A Nanobody and the TIGR03067 Domain-Containing Protein: Replacements at the Interface

The target is a TIGR03067 domain-containing protein from Verrucomicrobiota; the sequence used here may be a single domain of it. The binder is a nanobody of 112 residues. All structures and binding outcomes below are computed estimates derived from predicted interfaces, and none has been measured. Both chains are numbered sequentially from their first residue.

Target sequence: MSASPNGTGPIDGIWELVRAELDGEVAPELLALKTEMELSAGAYVVRFDGVVESRGTFTQDGGPEENTLILRGTEGPNAGQVIPCIYQYVGDRLRVCYGLDGVAPTGFVTPAGADQYLASYRRMTLQE

Starting nanobody sequence: EVQLVESGGGLVQAGGSLRLSCVASGINSDLNGMAWYRQPPGNERDWVATIVSDRTAYADSVKGRFTVSRDNAKNTLYLQMNSLEPEDTATYYCWDFYKRIWGQGTLVTVSS

In silico complex, binder last:
């Protein structure tokens, strides 16, 4: 009786970007664009200031100690790309490290030249 | 291969104006998500302005003085810089954040 019909997972929600790093450097432009990531029932949406920039699907690979995501872009600049990620979720905070070259990151770091993006998010509360 | 080449830098007096250009060339050289950064002498590279789709954003230090724009027919990104101050002295770089490519830089010197 308490099961959610929408298949809500623990990382489902709307996530506000609060820090971004790319290849060893802070990337403040994404914060200035008011970047949001929505995760819902295997779909993702990225918005800049409420306007959709890209969409796709995601899957989570299982394992006792694996926190992995695979993003598959369907619309926008990353359409057709498969992006392996690792993530860490604690309370209302989510970190996702994206392997932009198609190789899964092994830690929440963005070494210079590794083509890795580390995004730190805070969960947004929707008004209803 | 996409290449980005900045131009339009030079010496300008405080209070003056300058327009920088960044020309993109090569296969897949669209300007979908672009930014300007600057590196003051002896300092780290700082974000200046971004243009993506129909959105722009600016660092607080340049708001109201700098304008980023692009001309897709010419594959060119622009930075119009008005009311220049000596602290705007830097090498200015364009950055394609979707392709993750830097330009080579153009030096702007603002004299008092």
């Amino acid at each position: 009786m308490s099961a959610s019909p929408n298949g809500t997972g623990p990382i489902d929600g709307i996530w506000e970007l609060v820090r971004a790093e790319l290849d060893g450097e802070v990337a403040p432009e994404l914060l200035a664009l008011k970047t949001e990531m929505e995760l819902s029932a295997g779909a993702y949406v990225v918005r800049f200031d409420g306007v959709v920039e890209s969409r796709g699907t995601f899957t989570q690979d299982g394992g006792p100690e694996e926190n992995t995501l695979i993003l598959r872009g369907t619309e926008g600049p990353n359409a057709g790309q498969v992006i392996p990620c690792i993530y860490q979720y604690v309370g209302d905070r989510l970190r996702v490290c994206y392997g932009l070259d198609g190789v899964a990151p092994t830690g929440f770091v963005t070494p210079a030249g590794a083509d890795q993006y580390l995004a730190s998010y805070r969960r947004m509360t929707l008004q209803e | 291969e996409v290449q980005l080449v900045e131009s339009g830098g030079g010496l300008v007096q405080a209070g003056g104006s300058l327009r920088l250009s960044c020309v993109a060339s090569g296969i897949n050289s669209d300007l979908n998500g672009m930014a300007w950064y600057r590196q003051p002498p002896g300092n780290e590279r700082d974000w200046v302005a971004t243009i993506v789709s129909d959105r722009t954003a600016y660092a607080d230090s340049v708001k109201g003085r700098f304008t980023v724009s692009r001309d897709n027919a010419k594959n060119t990104l622009y930075l119009q810089m008005n009311s220049l101050e000596p602290e705007d002295t830097a090498t200015y770089y364009c950055w394609d954040f979707y392709k993750r490519i830097w330009g080579q830089g153009t030096l702007v010197t603002v004299s008092s």

In its modelled pose, the starting design sits against a helical stretch of the target (Pro28, Glu29, Leu30, Ala32, Leu33) and the strands and loops around it. Two framework residues of the binder take part: Tyr37 hydrogen-bonds to target Glu29, and Trp47 lies against target Pro28, Glu29 and Ala32. From CDR2, Thr50 and Val52 meet target Leu33, Val52 also reaches Phe48, Ala57 touches Ala32, and Arg55 forms a salt bridge with Asp49. From CDR3, Trp95 covers target Leu22, Phe97 meets Leu30, Tyr98 hydrogen-bonds to Glu53 and rests on Pro77, and Arg100 pairs with Asp115 while touching Leu22 and Leu100. The surface is thus mixed: a greasy centre with acidic residues around it.

1. The first mutant combines p.Thr50Gly, p.Arg55Leu and p.Trp95Arg. In the starting design, which is the first working design, Thr50 touches target Leu33, Arg55 is paired with Asp49, and Trp95 covers Leu22. The triple replacement is likely a large setback. The model finds no placement it can trust, so no new contacts can be read. One plausible reason is that a charged arginine is a poor substitute for tryptophan beside a leucine, but the three effects cannot be separated. The working design is unchanged.

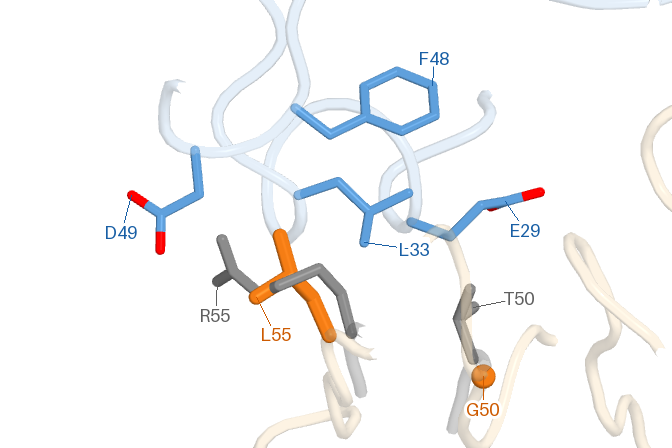
Close-up of p.Arg55Leu and p.Thr50Gly near target Glu29, Leu33, Phe48 and Asp49, with the old side chains in gray, the new ones in orange and the target's residues in blue. Only one of the repeated predictions is pictured each time, with dashes for its possible hydrogen bonds; the description keeps to bonds found in a majority of the models.

2. The next mutant carries p.Val52Ile, p.Arg55Ser and p.Ala57Ser, all in CDR2. Val52 lies against target Leu33 and Phe48, Arg55 holds its salt bridge to Asp49, and Ala57 touches Ala32. Set against the working design, the mutant is predicted to bind far more weakly. Its pose is too uncertain to assign contacts. Serine carries no charge to offer Asp49, which may contribute, though the other two replacements share the blame. The working design stays as it is.

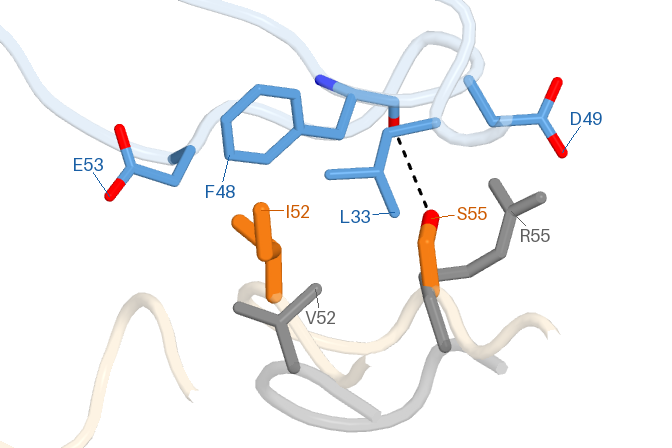
Close-up of p.Val52Ile and p.Arg55Ser near target Leu33, Phe48, Asp49 and Glu53.

3. Here CDR1 changes, through p.Asp30Asn and p.Asn32Tyr. Asp30 has no steady contact with the target, and Asn32 only grazes target Glu53 and Pro77. With both replacements applied, binding to the target is presumably enhanced. Asn30 still makes no steady contact, whereas Tyr32 now hydrogen-bonds to Glu53 and lies against both Glu53 and Pro77. The larger, aromatic side chain probably helps by filling space beside the proline, although the share owed to residue 30 is unknown. Both replacements enter the working design.

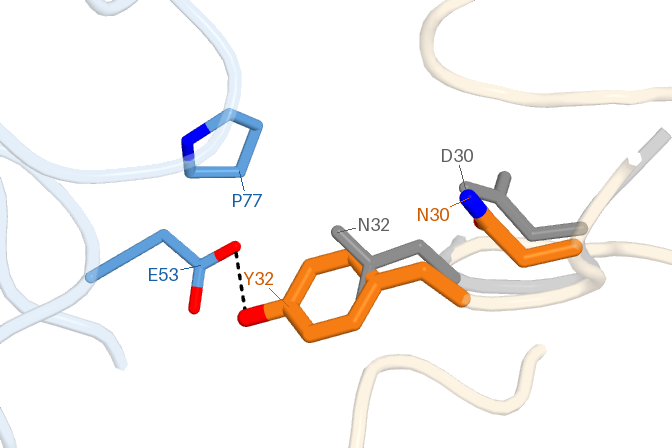
Close-up of p.Asn32Tyr and p.Asp30Asn near target Glu53 and Pro77.

4. A single replacement follows, p.Val52Leu. In the current working design Val52 touches target Phe48; its earlier contact with Leu33 is no longer listed. Probably, p.Val52Leu leaves the binder holding the target much less tightly. The predicted pose loses its certainty, and the contacts with it. Since leucine is as greasy as valine but larger, the likely difficulty is size rather than polarity. Valine remains at position 52.

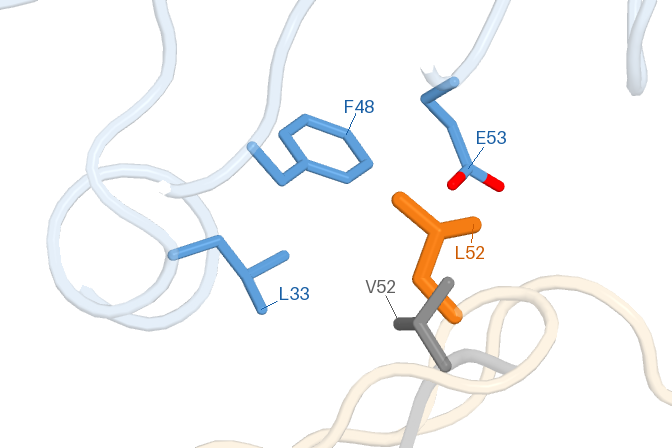
Close-up of p.Val52Leu near target Leu33, Phe48 and Glu53.

5. p.Thr56Ser trims a CDR2 residue that has no steady contact with the target. This replacement is likely a wash. Ser56 makes no steady contact either, so the result fits a side chain that lies outside the interface and loses only a methyl group. The working design keeps Thr56.

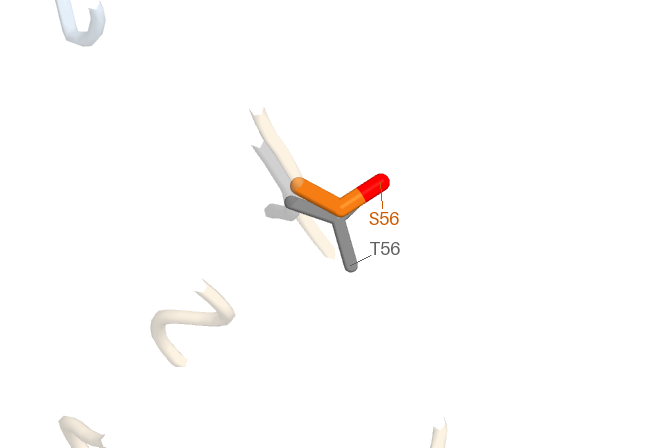
Close-up of p.Thr56Ser, with no target residue close enough to be drawn.

6. Position 52 changes again, now by p.Val52Ala. The valine still touches target Phe48. Compared with the working design, the mutant is predicted to bind more tightly. Ala52 keeps the Phe48 contact, and the neighbourhood rearranges: Thr50 now also meets Glu29, Ser53 hydrogen-bonds to Glu53, and Trp95 hydrogen-bonds to Glu29. In exchange, Tyr32 gives up its hydrogen bond and packing with Glu53. A smaller side chain may allow the loop to settle closer, in keeping with the poor showing of leucine here. Ala52 joins the working design.

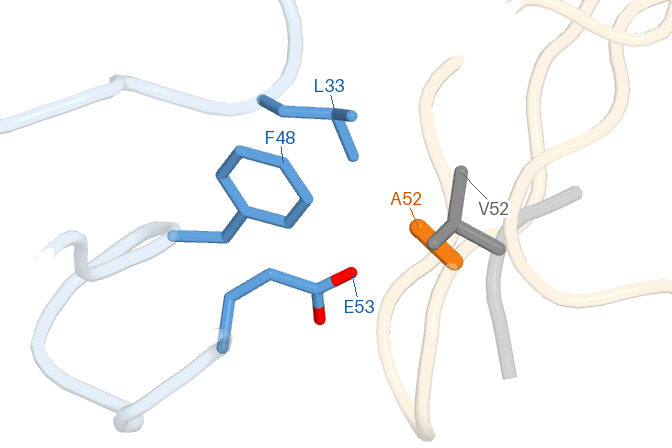
Close-up of p.Val52Ala near target Leu33, Phe48 and Glu53.

7. This mutant pairs p.Ala57Gly with p.Arg100Ser. Ala57 touches target Ala32; Arg100 forms the salt bridge with Asp115 and lies along Leu22 and Leu100. With the two replacements applied, binding is presumably much reduced. No reliable pose emerges. Serine is short and uncharged, so it cannot replace the salt bridge, and this is the likelier cause, though the glycine is not cleared. Neither replacement is kept.

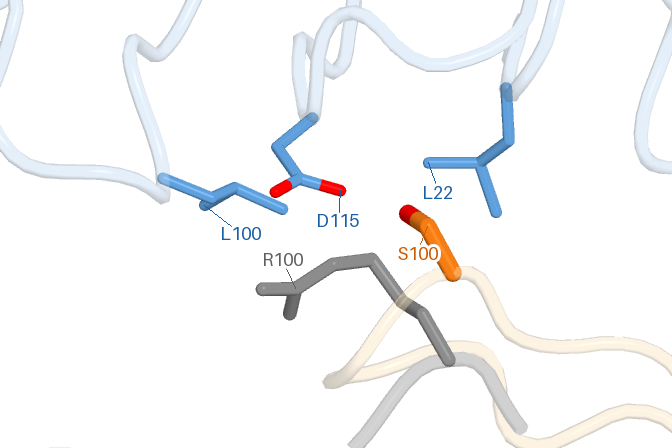
Close-up of p.Arg100Ser near target Leu22, Leu100 and Asp115.

8. Three replacements arrive together: p.Ser53Ala, p.Phe97Val and p.Arg100Gln. Ser53 hydrogen-bonds to target Glu53, Phe97 lies against Glu29, Leu30 and Leu33, and Arg100 holds Asp115. Probably, the trio leaves the binder gripping the target far less tightly. The model again cannot place the mutant with confidence. Glutamine is polar but uncharged, so the salt bridge is necessarily lost; how much the other two changes cost is not resolved. The working design stands.

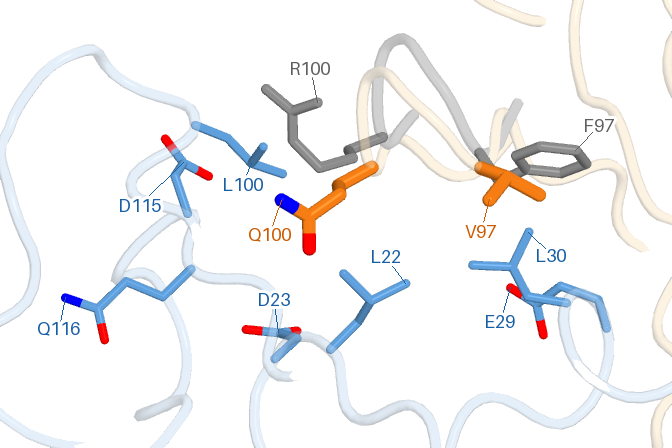
Close-up of p.Arg100Gln and p.Phe97Val near target Leu22, Glu29, Leu30, Leu100 and Asp115.

9. The mutant combines p.Tyr32Phe, p.Ser53Asn and p.Ala57Tyr. Tyr32 touches target Pro77, Ser53 hydrogen-bonds to Glu53, and Ala57 touches Ala32. The combination is likely a large setback. Yet much of the interface survives: Phe32 still touches Pro77, Tyr57 reaches Leu33 as well as Ala32, and Trp95 now packs against Glu29. Asn53, however, only grazes Glu53, and Thr50 loses Glu29. The missing hydrogen bond from position 53 may matter, but the contacts do not fully account for so large a drop. All three replacements are dropped.

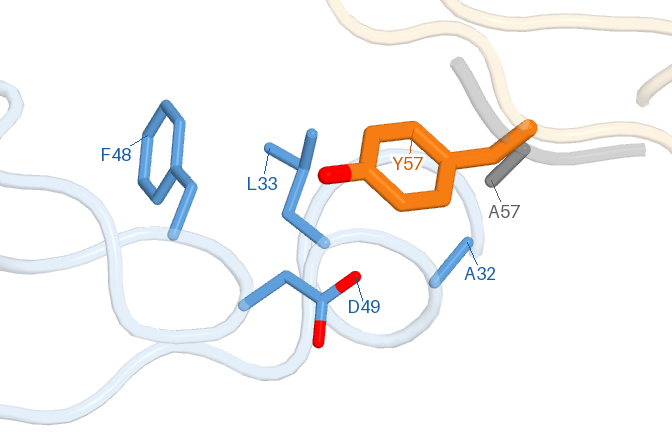
Close-up of p.Ala57Tyr near target Ala32, Leu33, Phe48 and Asp49.

10. Next come p.Arg55Tyr, p.Phe97Tyr and p.Tyr98Val. Arg55 now lies against target Asp49 and Val51, Phe97 against Glu29, Leu30 and Leu33, and Tyr98 both hydrogen-bonds to Glu53 and packs on Glu53 and Pro77. Beside the working design, this mutant is predicted to be a much weaker binder. Its contacts cannot be assigned with confidence. Valine has neither the ring nor the hydroxyl of Tyr98, a plausible part of the loss, but the replacements are not tested apart. The working design is retained.

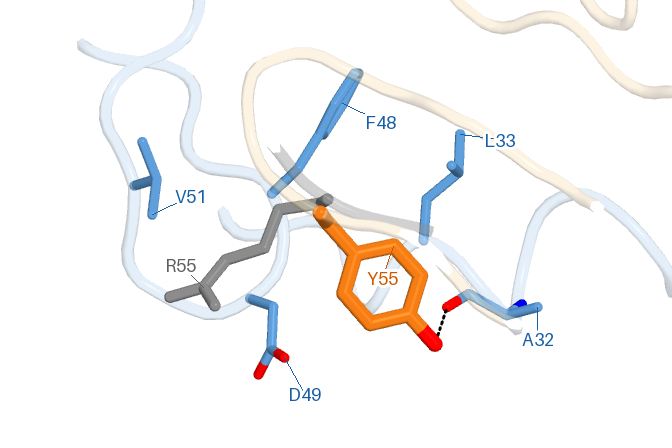
Close-up of p.Arg55Tyr near target Ala32, Leu33, Phe48, Asp49 and Val51.

11. p.Thr50Leu, p.Arg55Leu and p.Trp95Lys are introduced together. Thr50 touches target Glu29 and Leu33, Arg55 touches Asp49 and Val51, and Trp95 covers Leu22 and hydrogen-bonds to Glu29. With all three applied, binding to the target is presumably much reduced. Leu50 keeps both of its neighbours, but Leu55 only brushes Phe48 and Asp49, Lys95 only brushes Leu22, and Arg100 also loses Leu22. The weakened cover over Leu22 probably reflects the loss of a broad aromatic side chain. None of the three is carried forward.

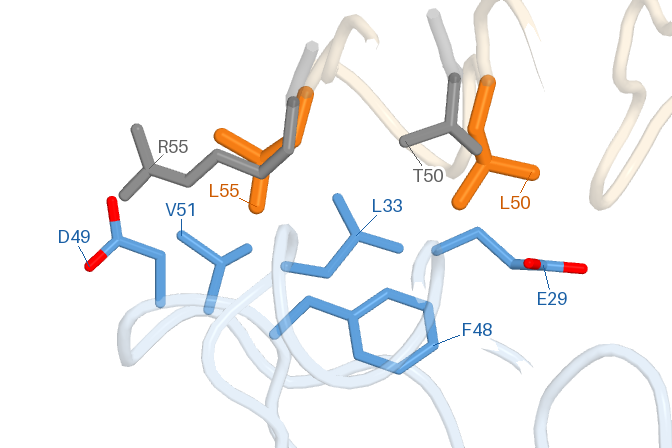
Close-up of p.Arg55Leu and p.Thr50Leu near target Glu29, Leu33, Phe48, Asp49 and Val51.

12. This mutant has p.Tyr32Ser, p.Trp95Tyr and p.Tyr98His. Tyr32 touches target Pro77, Trp95 covers Leu22 and hydrogen-bonds to Glu29, and Tyr98 engages Glu53 and Pro77. Probably, these changes leave the binder holding the target far less tightly. His98 keeps its hydrogen bond to Glu53 and its contact with Pro77, but Ser32 and Tyr95 make only glancing contacts, and framework Tyr37 no longer packs on Glu29. Smaller side chains at 32 and 95 may simply cover too little surface. The working design does not change.

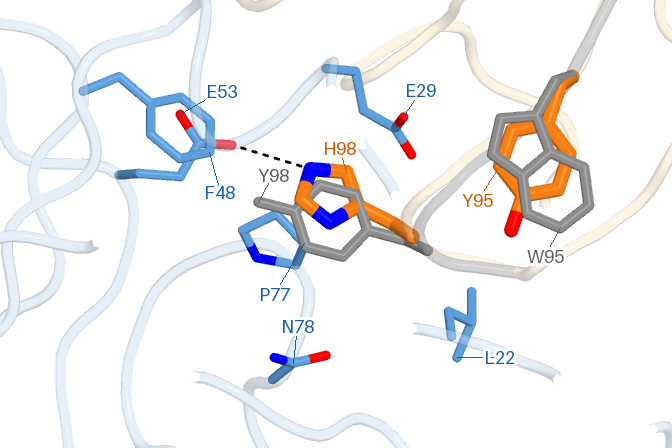
Close-up of p.Tyr98His and p.Trp95Tyr near target Leu22, Glu29, Phe48, Glu53 and Pro77.

13. p.Phe97Asn stands alone. Phe97 lies against target Glu29, Leu30 and Leu33. The replacement is likely a large setback. The model offers no dependable pose for the mutant. Asparagine is small and polar, probably a poor partner for two leucines, and here no other change can share the blame. Phe97 stays.

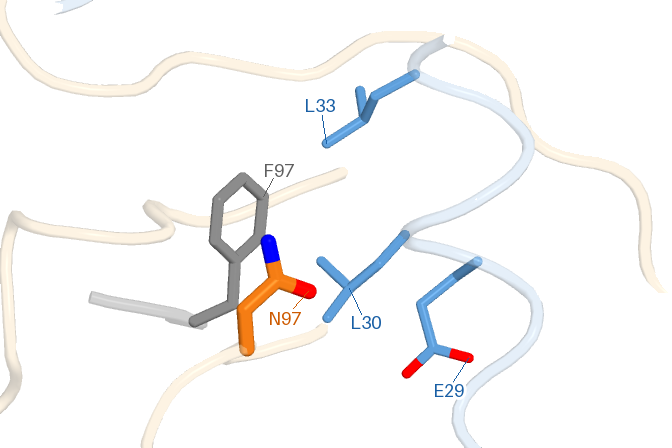
Close-up of p.Phe97Asn near target Glu29, Leu30 and Leu33.

14. p.Thr50Tyr and p.Arg100Met are tried as a pair. Thr50 touches target Glu29 and Leu33; Arg100 is paired with Asp115 and touches Leu22 and Leu100. Measured against the working design in the same calculation, the mutant is predicted to bind far more weakly. Its placement is too doubtful to describe. Methionine could still suit the leucines but cannot answer the charge of Asp115, while the bulk of Tyr50 remains a second suspect. Both replacements are rejected.

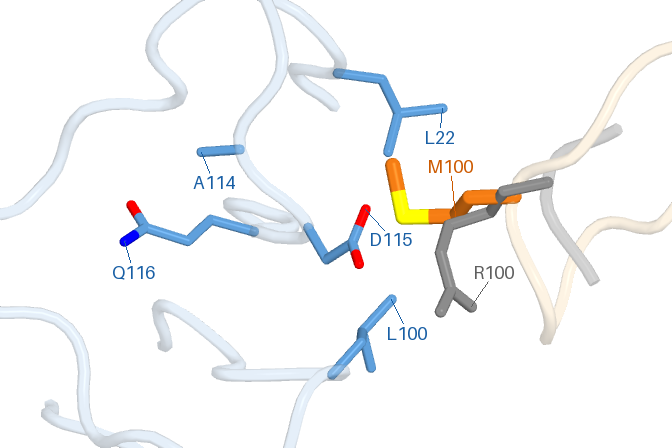
Close-up of p.Arg100Met near target Leu22, Leu100 and Asp115.

15. The mutant joins p.Thr50His, p.Tyr98Ser and p.Arg100Tyr. Thr50 touches target Glu29 and Leu33, Tyr98 engages Glu53 and Pro77, and Arg100 holds Asp115. With these replacements, binding is presumably much reduced. The whole binder shifts on the target. His50 moves to Phe48, Ser98 keeps only Pro77, and Tyr100 touches Leu22, Leu100 and Tyr117 without a salt bridge. Arg45, Trp95 and Phe97 pick up new contacts, but Tyr37 loses its hydrogen bond to Glu29 and Trp47 loses Pro28 and Glu29. The lost polar ties to Glu53 and Asp115 may have anchored the former pose. The working design stays in place.

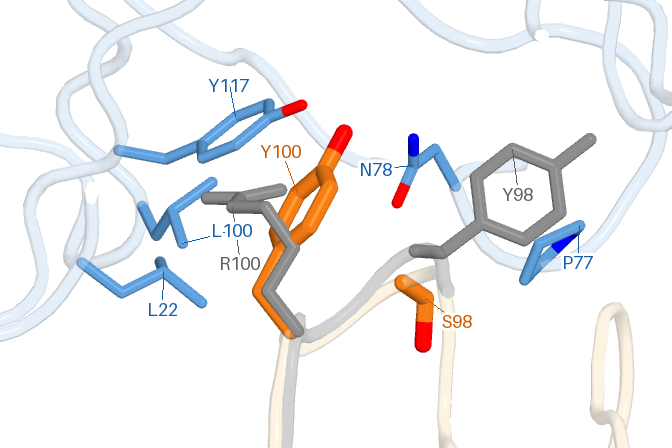
Close-up of p.Arg100Tyr and p.Tyr98Ser near target Leu22, Pro77, Leu100 and Tyr117, with the old binder laid onto the new pose.

16. p.Tyr32Thr, p.Thr50Ala and p.Arg55Ile come together. Tyr32 touches target Pro77, Thr50 touches Glu29 and Leu33, and Arg55 touches Asp49 and Val51. Probably, this combination leaves the binder holding the target more tightly. Thr32 keeps Pro77 and Ala50 keeps Leu33 while releasing Glu29. Ile55 spreads over Leu33, Phe48, Asp49 and Val51; Ala57 also gains Leu33, and Phe97 gains Phe48. The added greasy contact around Leu33 and Phe48 is the likely benefit, though no single replacement can be credited. All three enter the working design.

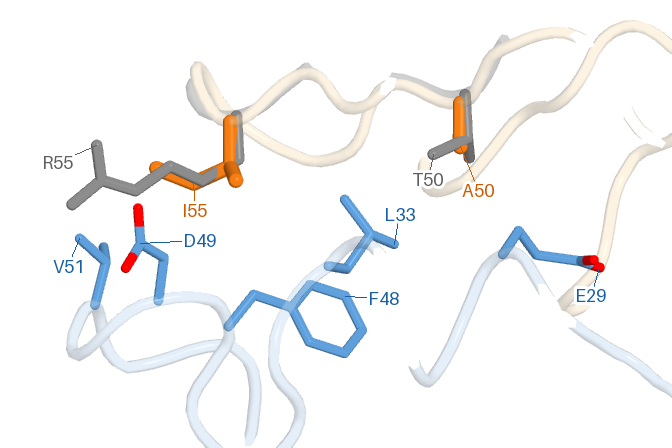
Close-up of p.Arg55Ile and p.Thr50Ala near target Glu29, Leu33, Phe48, Asp49 and Val51.

17. p.Ile55Val is combined with p.Tyr98Phe. Ile55 covers target Leu33, Phe48, Asp49 and Val51, and Tyr98 hydrogen-bonds to Glu53 while packing on Glu53 and Pro77. The pair is likely a wash. Val55 keeps all four neighbours; Phe98 loses the hydrogen bond and Glu53 but touches Phe48 and Pro77. Greasy contact with Phe48 may offset the lost polar one. The working design keeps Ile55 and Tyr98.

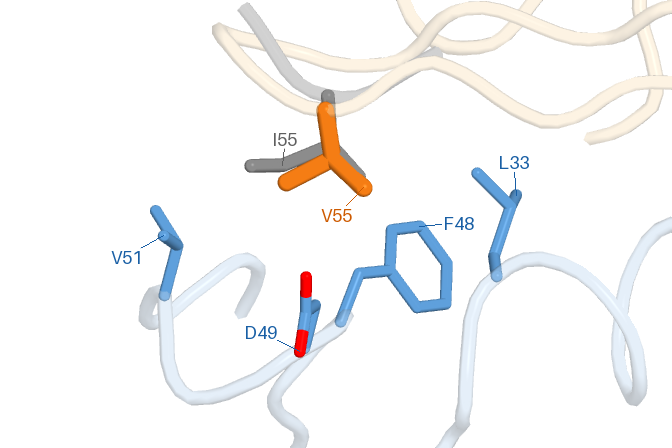
Close-up of p.Ile55Val near target Leu33, Phe48, Asp49 and Val51.

The best design overall is therefore the mutant of paragraph 16. It differs from the starting nanobody by p.Asp30Asn, p.Asn32Thr, p.Thr50Ala, p.Val52Ala and p.Arg55Ile, and it is predicted to bind far better than that starting point, through a confidently modelled interface.

Final nanobody sequence: EVQLVESGGGLVQAGGSLRLSCVASGINSNLTGMAWYRQPPGNERDWVAAIASDITAYADSVKGRFTVSRDNAKNTLYLQMNSLEPEDTATYYCWDFYKRIWGQGTLVTVSS

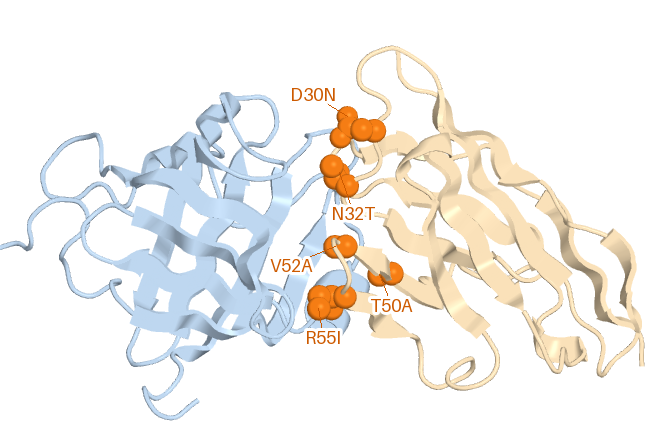
The whole final complex, with the target in pale blue, the binder in pale orange and the side chains that differ from the start as orange spheres.

What this target wants from a binder, as far as the predictions go, is a compact greasy CDR2, an aromatic CDR3 and one well-placed positive charge. The clearest evidence comes from single replacements. At binder position 52, facing target Phe48, alanine is favored over valine and leucine is strongly disfavored, so the side chain should be small. At position 97, against target Leu30, Leu33 and Phe48, phenylalanine is favored and asparagine strongly disfavored; valine and tyrosine also appear only in failing combinations.

The other lessons carry more doubt, because the changes came in groups. Arg100, paired with target Asp115, is best kept: serine, glutamine, methionine and tyrosine all occur in much weaker mutants. Trp95, over target Leu22 and near Glu29, likewise has no successful substitute among arginine, lysine and tyrosine. Position 98 favors an aromatic ring near Pro77, with tyrosine and phenylalanine apparently interchangeable, while valine, histidine and serine accompany losses. At position 55, isoleucine or valine suits the surface formed by Leu33, Phe48 and Val51; leucine, serine and tyrosine appear only in failures, so greasiness alone may not suffice.

Alanine at position 50 belongs to the best design, whereas glycine, leucine, tyrosine and histidine do not prosper in their combinations. Ala57 and Ser53 are prudent to leave alone, since every mutant that alters them is predicted to be much weaker. Position 32, beside Pro77, accepts tyrosine or threonine in improved designs, and position 56 tolerates serine because it touches nothing. Framework Tyr37 and Trp47 contact the helix throughout the best design but are never replaced, so their importance is inferred only from their contacts. Above all, the predictions advise against bulk at position 52, polarity at position 97 and the loss of positive charge at position 100.